Q: The target is a thermonuclease family protein from Bacillaceae.

Target sequence: MLDLYNYKSTILKVVDGDTFKIKLDLGFRFSHQTELRLLRIDTPEVKKYPGRYKYDEEIAIGKQISDWVRTRIEGREVELQTQLDENDKYGRVLAEVFYEQENGKWVNLNQEMLDLGFDKQIIQEKLESSTTIEIPA

Starting binder: QSAREEARREYRRALRAFRRKQREFAREYQRMAREGASEEELNRLVFSYLRVARKFQEQLKQIERRMQ

Predicted starting complex, target first:
Amino acid sequence: MLDLYNYKSTILKVVDGDTFKIKLDLGFRFSHQTELRLLRIDTPEVKKYPGRYKYDEEIAIGKQISDWVRTRIEGREVELQTQLDENDKYGRVLAEVFYEQENGKWVNLNQEMLDLGFDKQIIQEKLESSTTIEIPA
Amino acid sequence: QSAREEARREYRRALRAFRRKQREFAREYQRMAREGASEEELNRLVFSYLRVARKFQEQLKQIERRMQ
């Protein structure tokens, strides 16, 4: 169990590697659907929005990262640590996401993705240097 | 003994206040949803409530320490 300020949530849809649609548990059998953005990581884009990517290859990698995330958390209950501030009232939850693996251990998804090098800048640097990029299954 | 009993009464009062606030929030949320409030408007209400809920949770935690 994480600390008292965690919120239970169900991941309804993985939009891309760092953005999810969620059902936020508000206690007493009340919930709210909204969008979540992962704290600390910015994954490669999955669409070619002008000014938002540098290499065409990073889009394909972004889609692979999104699939990796989807297989782990989509449709599942997770725990969130959120940063809630009156000044950030524009409809997205900014969070660290924790999910339970089959062995019962809880994993910080944000940190796992950072450790795997899924950050957009890291991916762009590897592409620039022609370094091999492997997204695990 | 007497301090722990006072803390338990305080805990029950705080919990009742928290539940009252949750019911008020739920009513307002449902009203706004029925009236066609945007996702942004509903999210503002939710985040405002979550800040209040966090304060209640902290209060309950502090009281709980004195009950033991």

The structures and binding effects discussed here are all computed, and none is measured.

Q: The first candidate changes the binder by R19F, Y29L and L42R. How does it fare?

A: It is predicted to bind much more weakly. In the starting design, R19 rests against target F28, while Y29 lies against target F30 and H32 and hydrogen-bonds to H32. Leucine cannot make that bond, which may matter, but the candidate has no reliable pose to show its contacts.

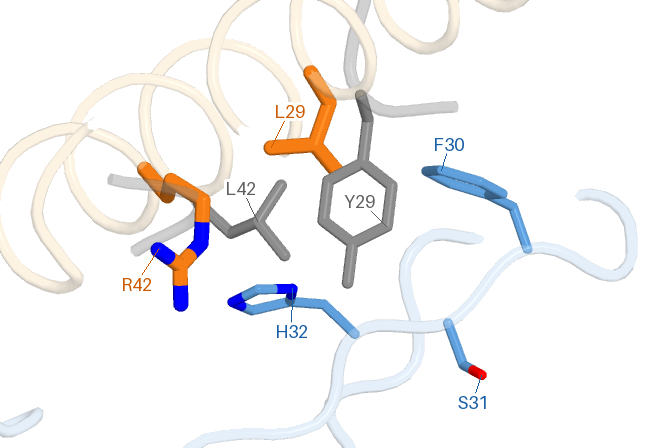
Y29L and L42R near target F30 and H32, with old side chains gray, new ones orange and target residues blue. Here and below, any dashes link polar atoms that lie close in one sampled model; the description keeps to bonds found in a majority of the models.

Q: What about A26I, F47R and Q59L?

A: Predicted affinity decreases, and the placement is uncertain. Originally, A26 meets target F30, and F47 covers target L84, G91 and V93. A charged arginine probably suits that nonpolar patch poorly.

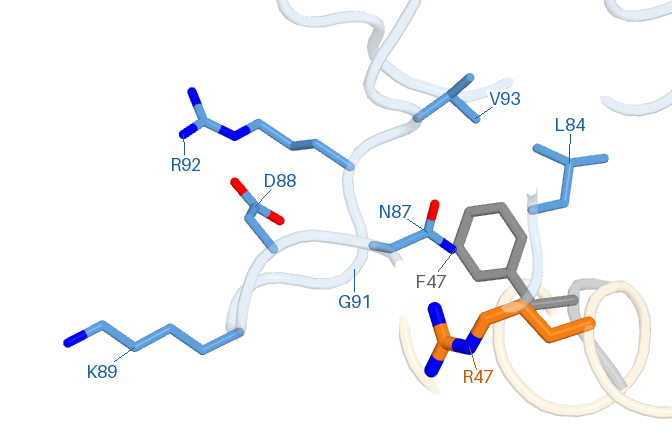
F47R near target L84, G91 and V93.

Q: And F25W, Y29H and Y49V?

A: This is expected to be a weaker binder, with no dependable pose. F25 normally fits against target L26 and F30. Tryptophan may be too bulky there, and histidine may not match the reach of Y29.

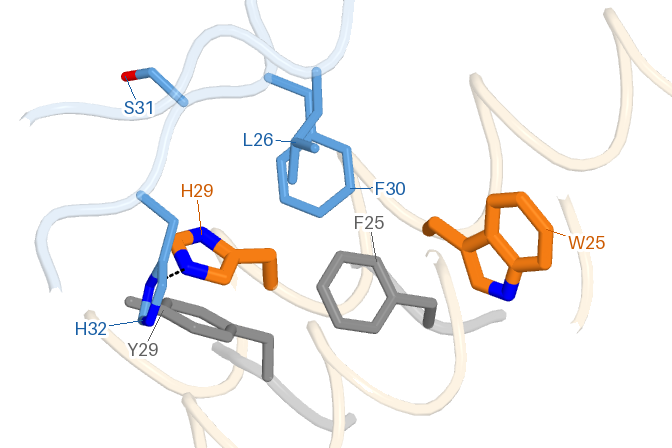
Y29H and F25W near target L26, F30 and H32.

Q: What do R19F, Q22Y and R44Q do?

A: The candidate comes out behind in the prediction. R19 and Q22, on the first helix, both lean on target F28. Aromatic replacements seem plausible partners for that ring, and with the pose unresolved, the loss is unexplained.

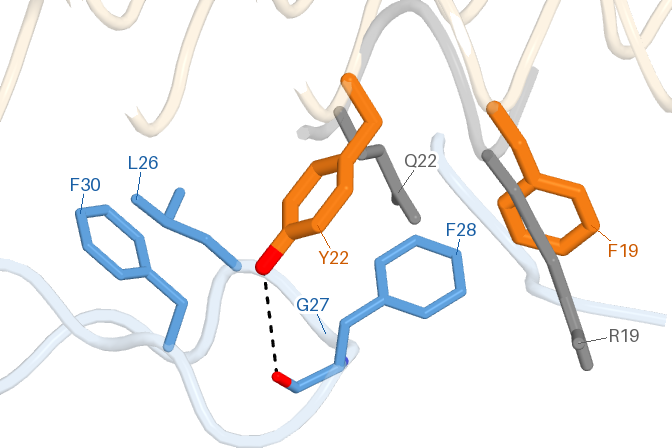
Q22Y and R19F near target F28 and F30.

Q: Next come L42A, F47Y and Q57M.

A: These are predicted to be damaging. L42 and Q57 only graze the target, so suspicion falls on the hydroxyl added at F47's nonpolar contact, though no firm pose confirms this.

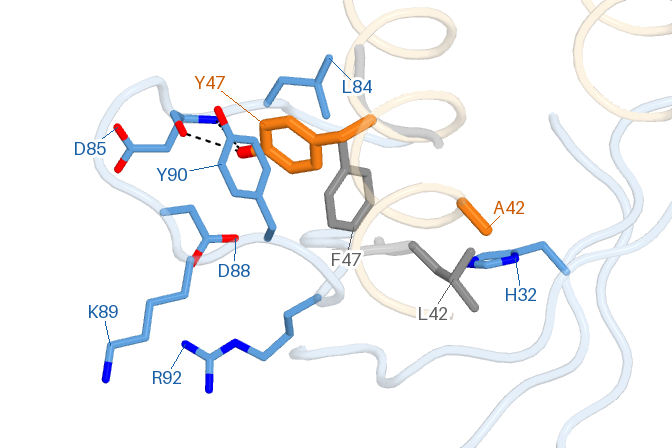
F47Y and L42A near target H32, L84 and R92.

Q: How about Q22E, R44Y and V46I?

A: The binder is predicted to bind more weakly, in an uncertain position. V46, on the second helix, nestles against target L26 and H32. Isoleucine could crowd that spot, or the charge placed beside target F28 by Q22E could be responsible.

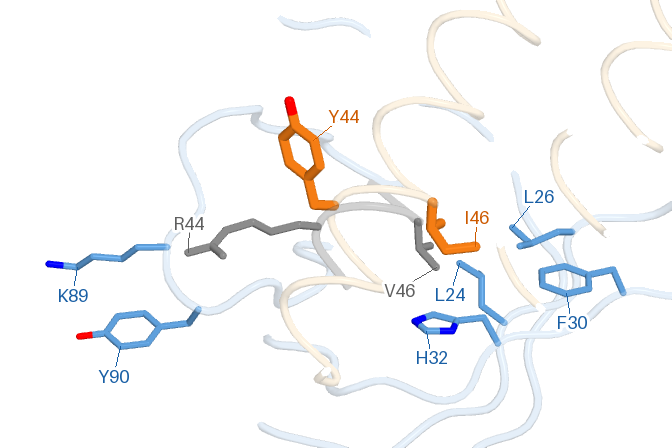
V46I and R44Y near target L26, H32 and K89.

Q: What happens with A26P, R51H and K61S?

A: They are predicted to be tolerated, with about the same affinity, so the starting design stays the current lead. The pose shifts, but P26 keeps alanine's contact with target F30, despite proline's tendency to strain helices. Position 51 trades a faint contact with target E86 for faint ones with target Y5 and Y7, and position 61 stops brushing target Y5.

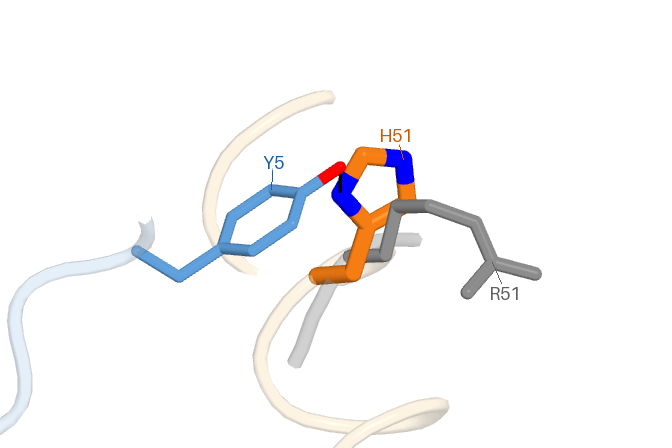
R51H near target Y5, with the earlier binder overlaid on the candidate's pose.

Q: And Y29D, N43D and R44Q?

A: Predicted affinity decreases sharply, and no trustworthy pose emerges. N43 ordinarily hydrogen-bonds to target H32, T34 and the backbone of G91. Aspartate lacks the amide's hydrogen-bond donor, and Y29D removes the ring beside target F30, so both changes plausibly cost contacts.

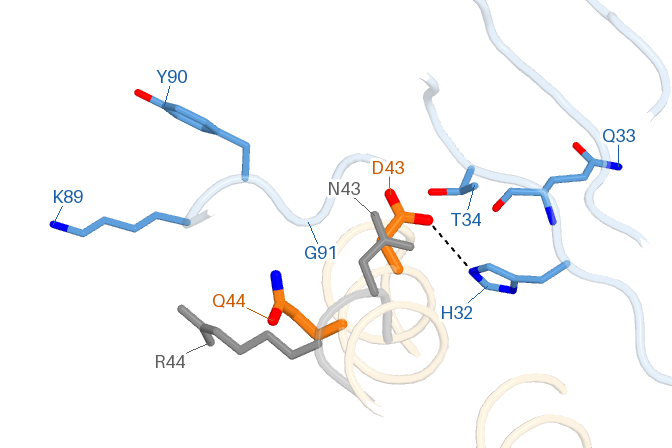
N43D and R44Q near target H32, T34 and G91.

Q: What of F47K, L50V and E58Y?

A: This comes out behind in the prediction, without a settled pose. L50 sits among target Y7, L26 and L84. Valine may be too short to fill that space, while lysine brings a charge to F47's nonpolar patch.

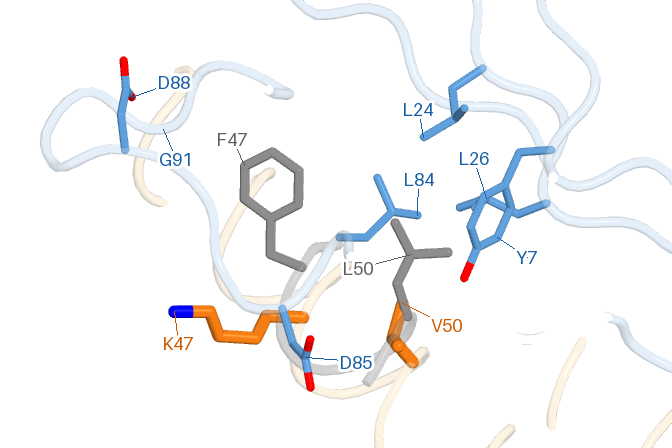
F47K and L50V near target Y7, L26 and L84.

Q: How do Y29F, R44F and Y49P do?

A: The result is expected to be a far weaker binder, and its placement is unclear. Phenylalanine lacks the hydroxyl for Y29's bond to target H32. Y49 only skims target L26, but proline there could distort the second helix.

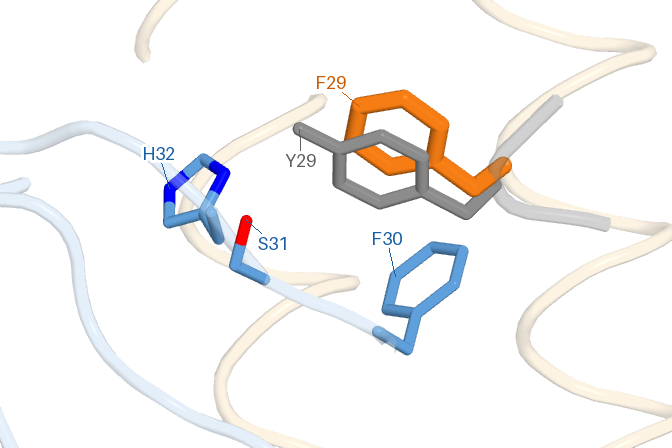
Y29F near target F30 and H32, with the candidate overlaid on the earlier pose.

Q: And Q22V, N43D and Y49D?

A: They are predicted to be very damaging, leaving the pose undetermined. N43D again features in a large loss, consistent with target H32, T34 and G91 favoring a neutral amide. Y49D also puts a charge near target L26.

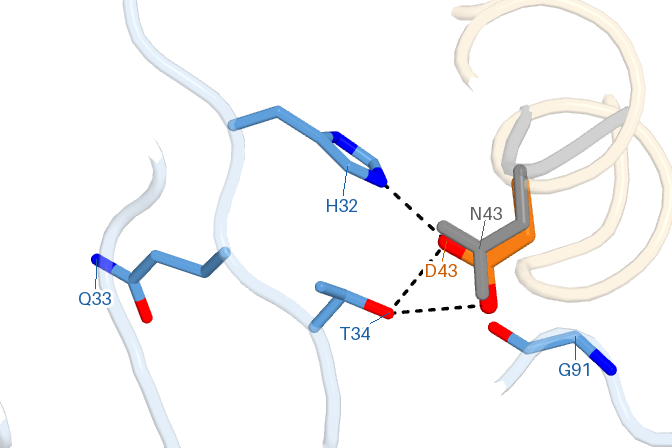
N43D near target H32, T34 and G91.

Q: What follows from R19E, N43S and L50M?

A: Predicted affinity decreases. Serine may be too short for N43's full set of hydrogen bonds, while methionine keeps position 50 nonpolar. Without a credible pose, the effects cannot be separated.

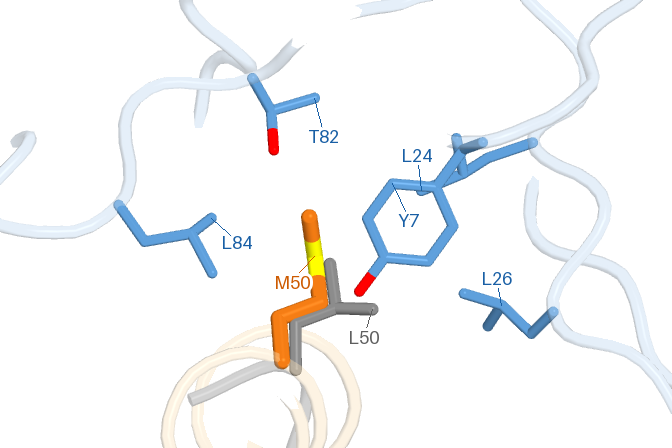
L50M near target Y7, L24, L26, T82 and L84.

Q: How about A26Q, N43Y and E58L?

A: This candidate is predicted to bind more weakly and cannot be placed reliably. Larger side chains replace A26 beside target F30 and N43 beside target H32 and T34, so crowding is possible.

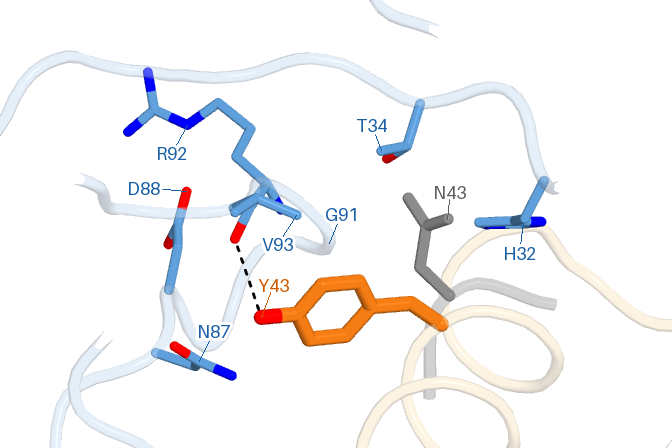
N43Y near target H32, T34 and G91.

Q: And N43S, Y49V and K61R?

A: It comes out behind in the prediction, also with a doubtful pose. Y49 and K61 make only glancing contacts, which points tentatively to the loss of N43's amide.

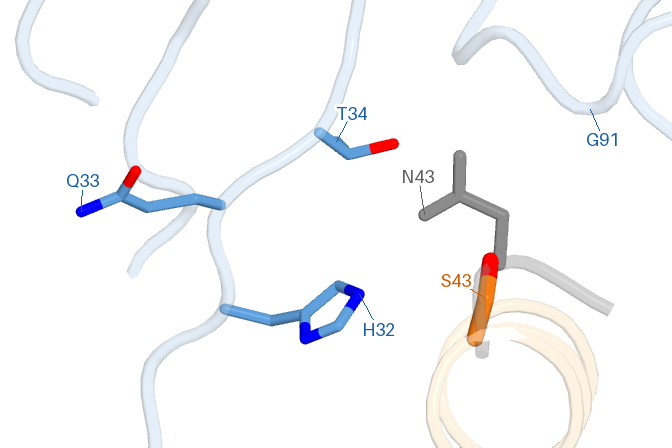
N43S near target H32, T34 and G91.

Q: What do R19E, L50M and A53Q give?

A: The candidate is predicted to bind more tightly and becomes the current lead. M50 keeps leucine's contacts with target Y7, L26 and L84 and also reaches target L24 and T82. A53 had no consistent contact, whereas Q53 hydrogen-bonds to target Y7 and the backbone of L26. E19 only brushes target F28, which binder F18 now meets. R19E and L50M fell behind when paired with N43S, so keeping N43, adding Q53, or both probably matter.

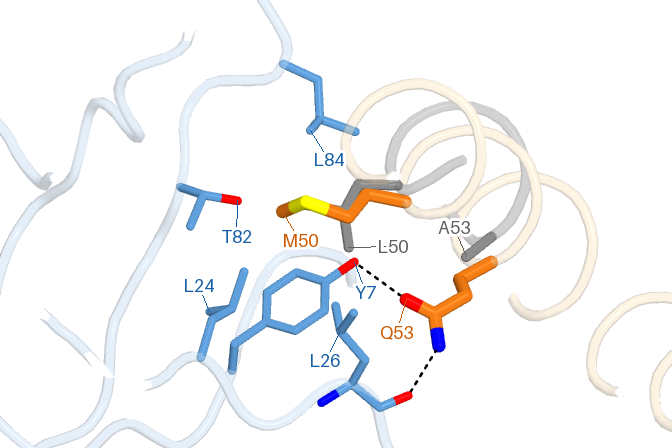
L50M and A53Q near target Y7, L24, L26, T82 and L84.

Q: On that lead, what about F25L, E39N and R54E?

A: Predicted affinity decreases steeply. L25 loses phenylalanine's hold on target L26 and F30, and Q53 loses its bond to the target backbone. N39 stays peripheral. Position 54 leaves target L84 to meet Y5 and hydrogen-bond to T82, and binder Y49 engages target L26, but these gains apparently do not compensate.

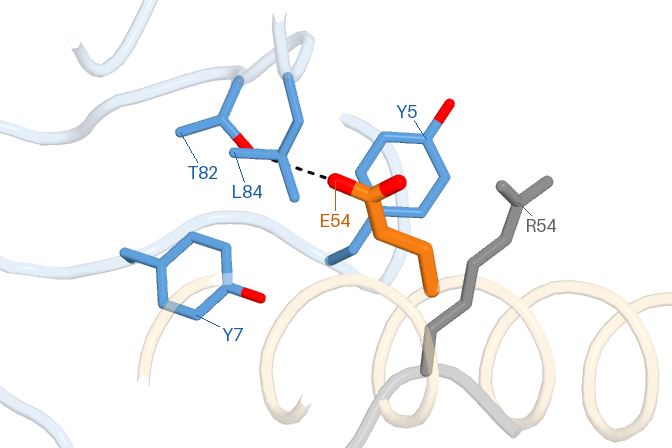
R54E near target Y5, Y7, T82 and L84.

Q: And Q22V, N43S and R54H?

A: This is expected to be a much weaker binder. V22 still meets target F28, and S43 still bonds to target H32 and T34 but loses G91. H54 adds contacts with target Y5 and Y7, including a hydrogen bond, and Y49 engages target L26. However, F25 leaves target L26 and M50 leaves target L84, suggesting a disturbed nonpolar core.

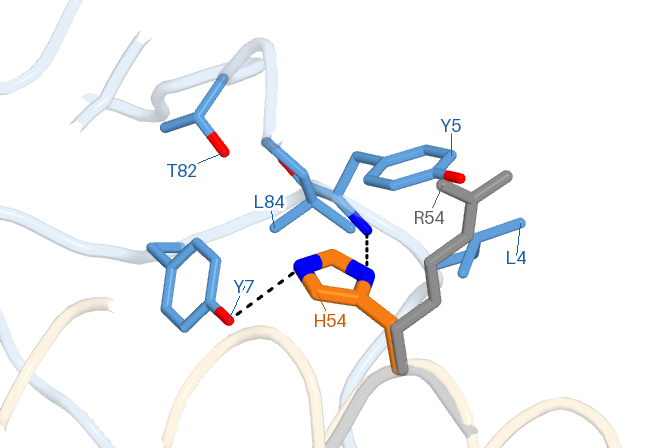
R54H near target Y5, Y7 and L84.

Q: What happens with F47L, R54A and Q57R?

A: The candidate is predicted to bind much more tightly, and all three changes join the current lead. Q57 merely grazed target L4, but R57 lies against target L4 and Y7 and hydrogen-bonds to the backbone of D3, L4 and N6. Arginine's length and multiple donors suit exposed backbone carbonyls. A54 meets target Y5 instead of L84 and may leave room for R57. L47 keeps target G91 but gives up R92 and V93.

Elsewhere, binder R44 and R51 gain bonds to the backbone of target K89 and L84 respectively, while N43 loses its bond to G91. No change is tested alone, so the credit is shared.

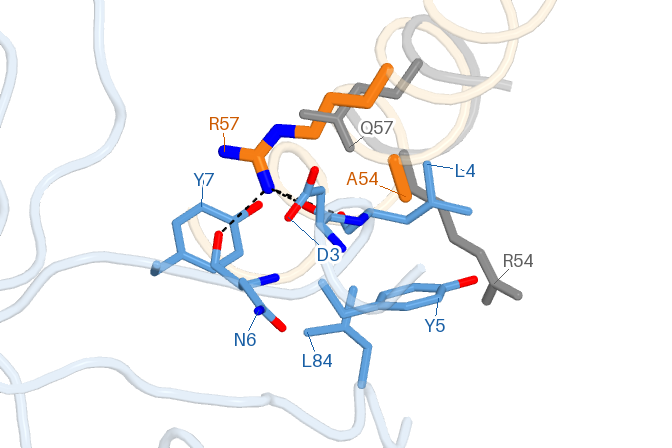
Q57R and R54A near target D3, L4, Y5, N6 and Y7.

Q: And L42M, V46L and L47D?

A: They are predicted to be severely damaging, with no convincing pose. L42 was marginal, but a larger residue at 46 may crowd target L26 and H32, and aspartate replaces a nonpolar contact at target G91 with a charge.

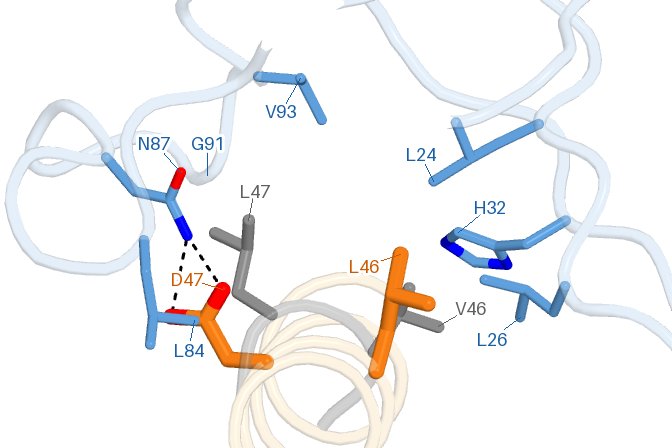
V46L and L47D near target L26, H32 and G91.

Q: Which design is best overall?

A: The one carrying R19E, F47L, L50M, A53Q, R54A and Q57R. It is predicted to bind much more tightly than the start, with a confidently modelled interface.

Final binder: QSAREEARREYRRALRAFERKQREFAREYQRMAREGASEEELNRLVLSYMRVQAKFREQLKQIERRMQ

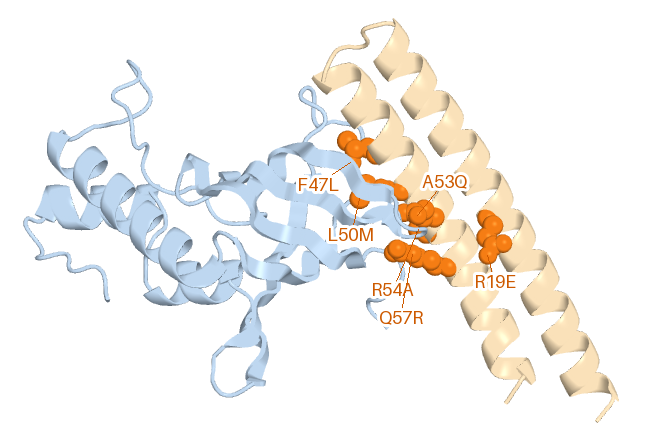
The final complex, with the target pale blue, the binder pale orange and the changed side chains as orange spheres.

Q: What does this target want from a binder?

A: The predictions favor a nonpolar core bordered by hydrogen bonds. On the binder's first helix, F18, E19 and Q22 surround target F28, and F25 and A26 cover target F30. Y29 supplies both a ring and a bond to target H32, and every candidate replacing it falls behind.

On the second helix, they favor the N43 amide at target H32 and T34, a compact valine at 46, leucine at 47, and a flexible methionine at 50 reaching target Y7, L24, L26, T82 and L84. Glutamine at 53, a small residue at 54 and arginine at 57 suit the region around target Y7, while R44 and R51 bond to the backbone of target loops.

They disfavor charge at 47, replacing F25, Y29 or N43, enlarging V46, and gaining edge contacts at the core's expense. Because the changes come in groups, each single-position preference remains an inference.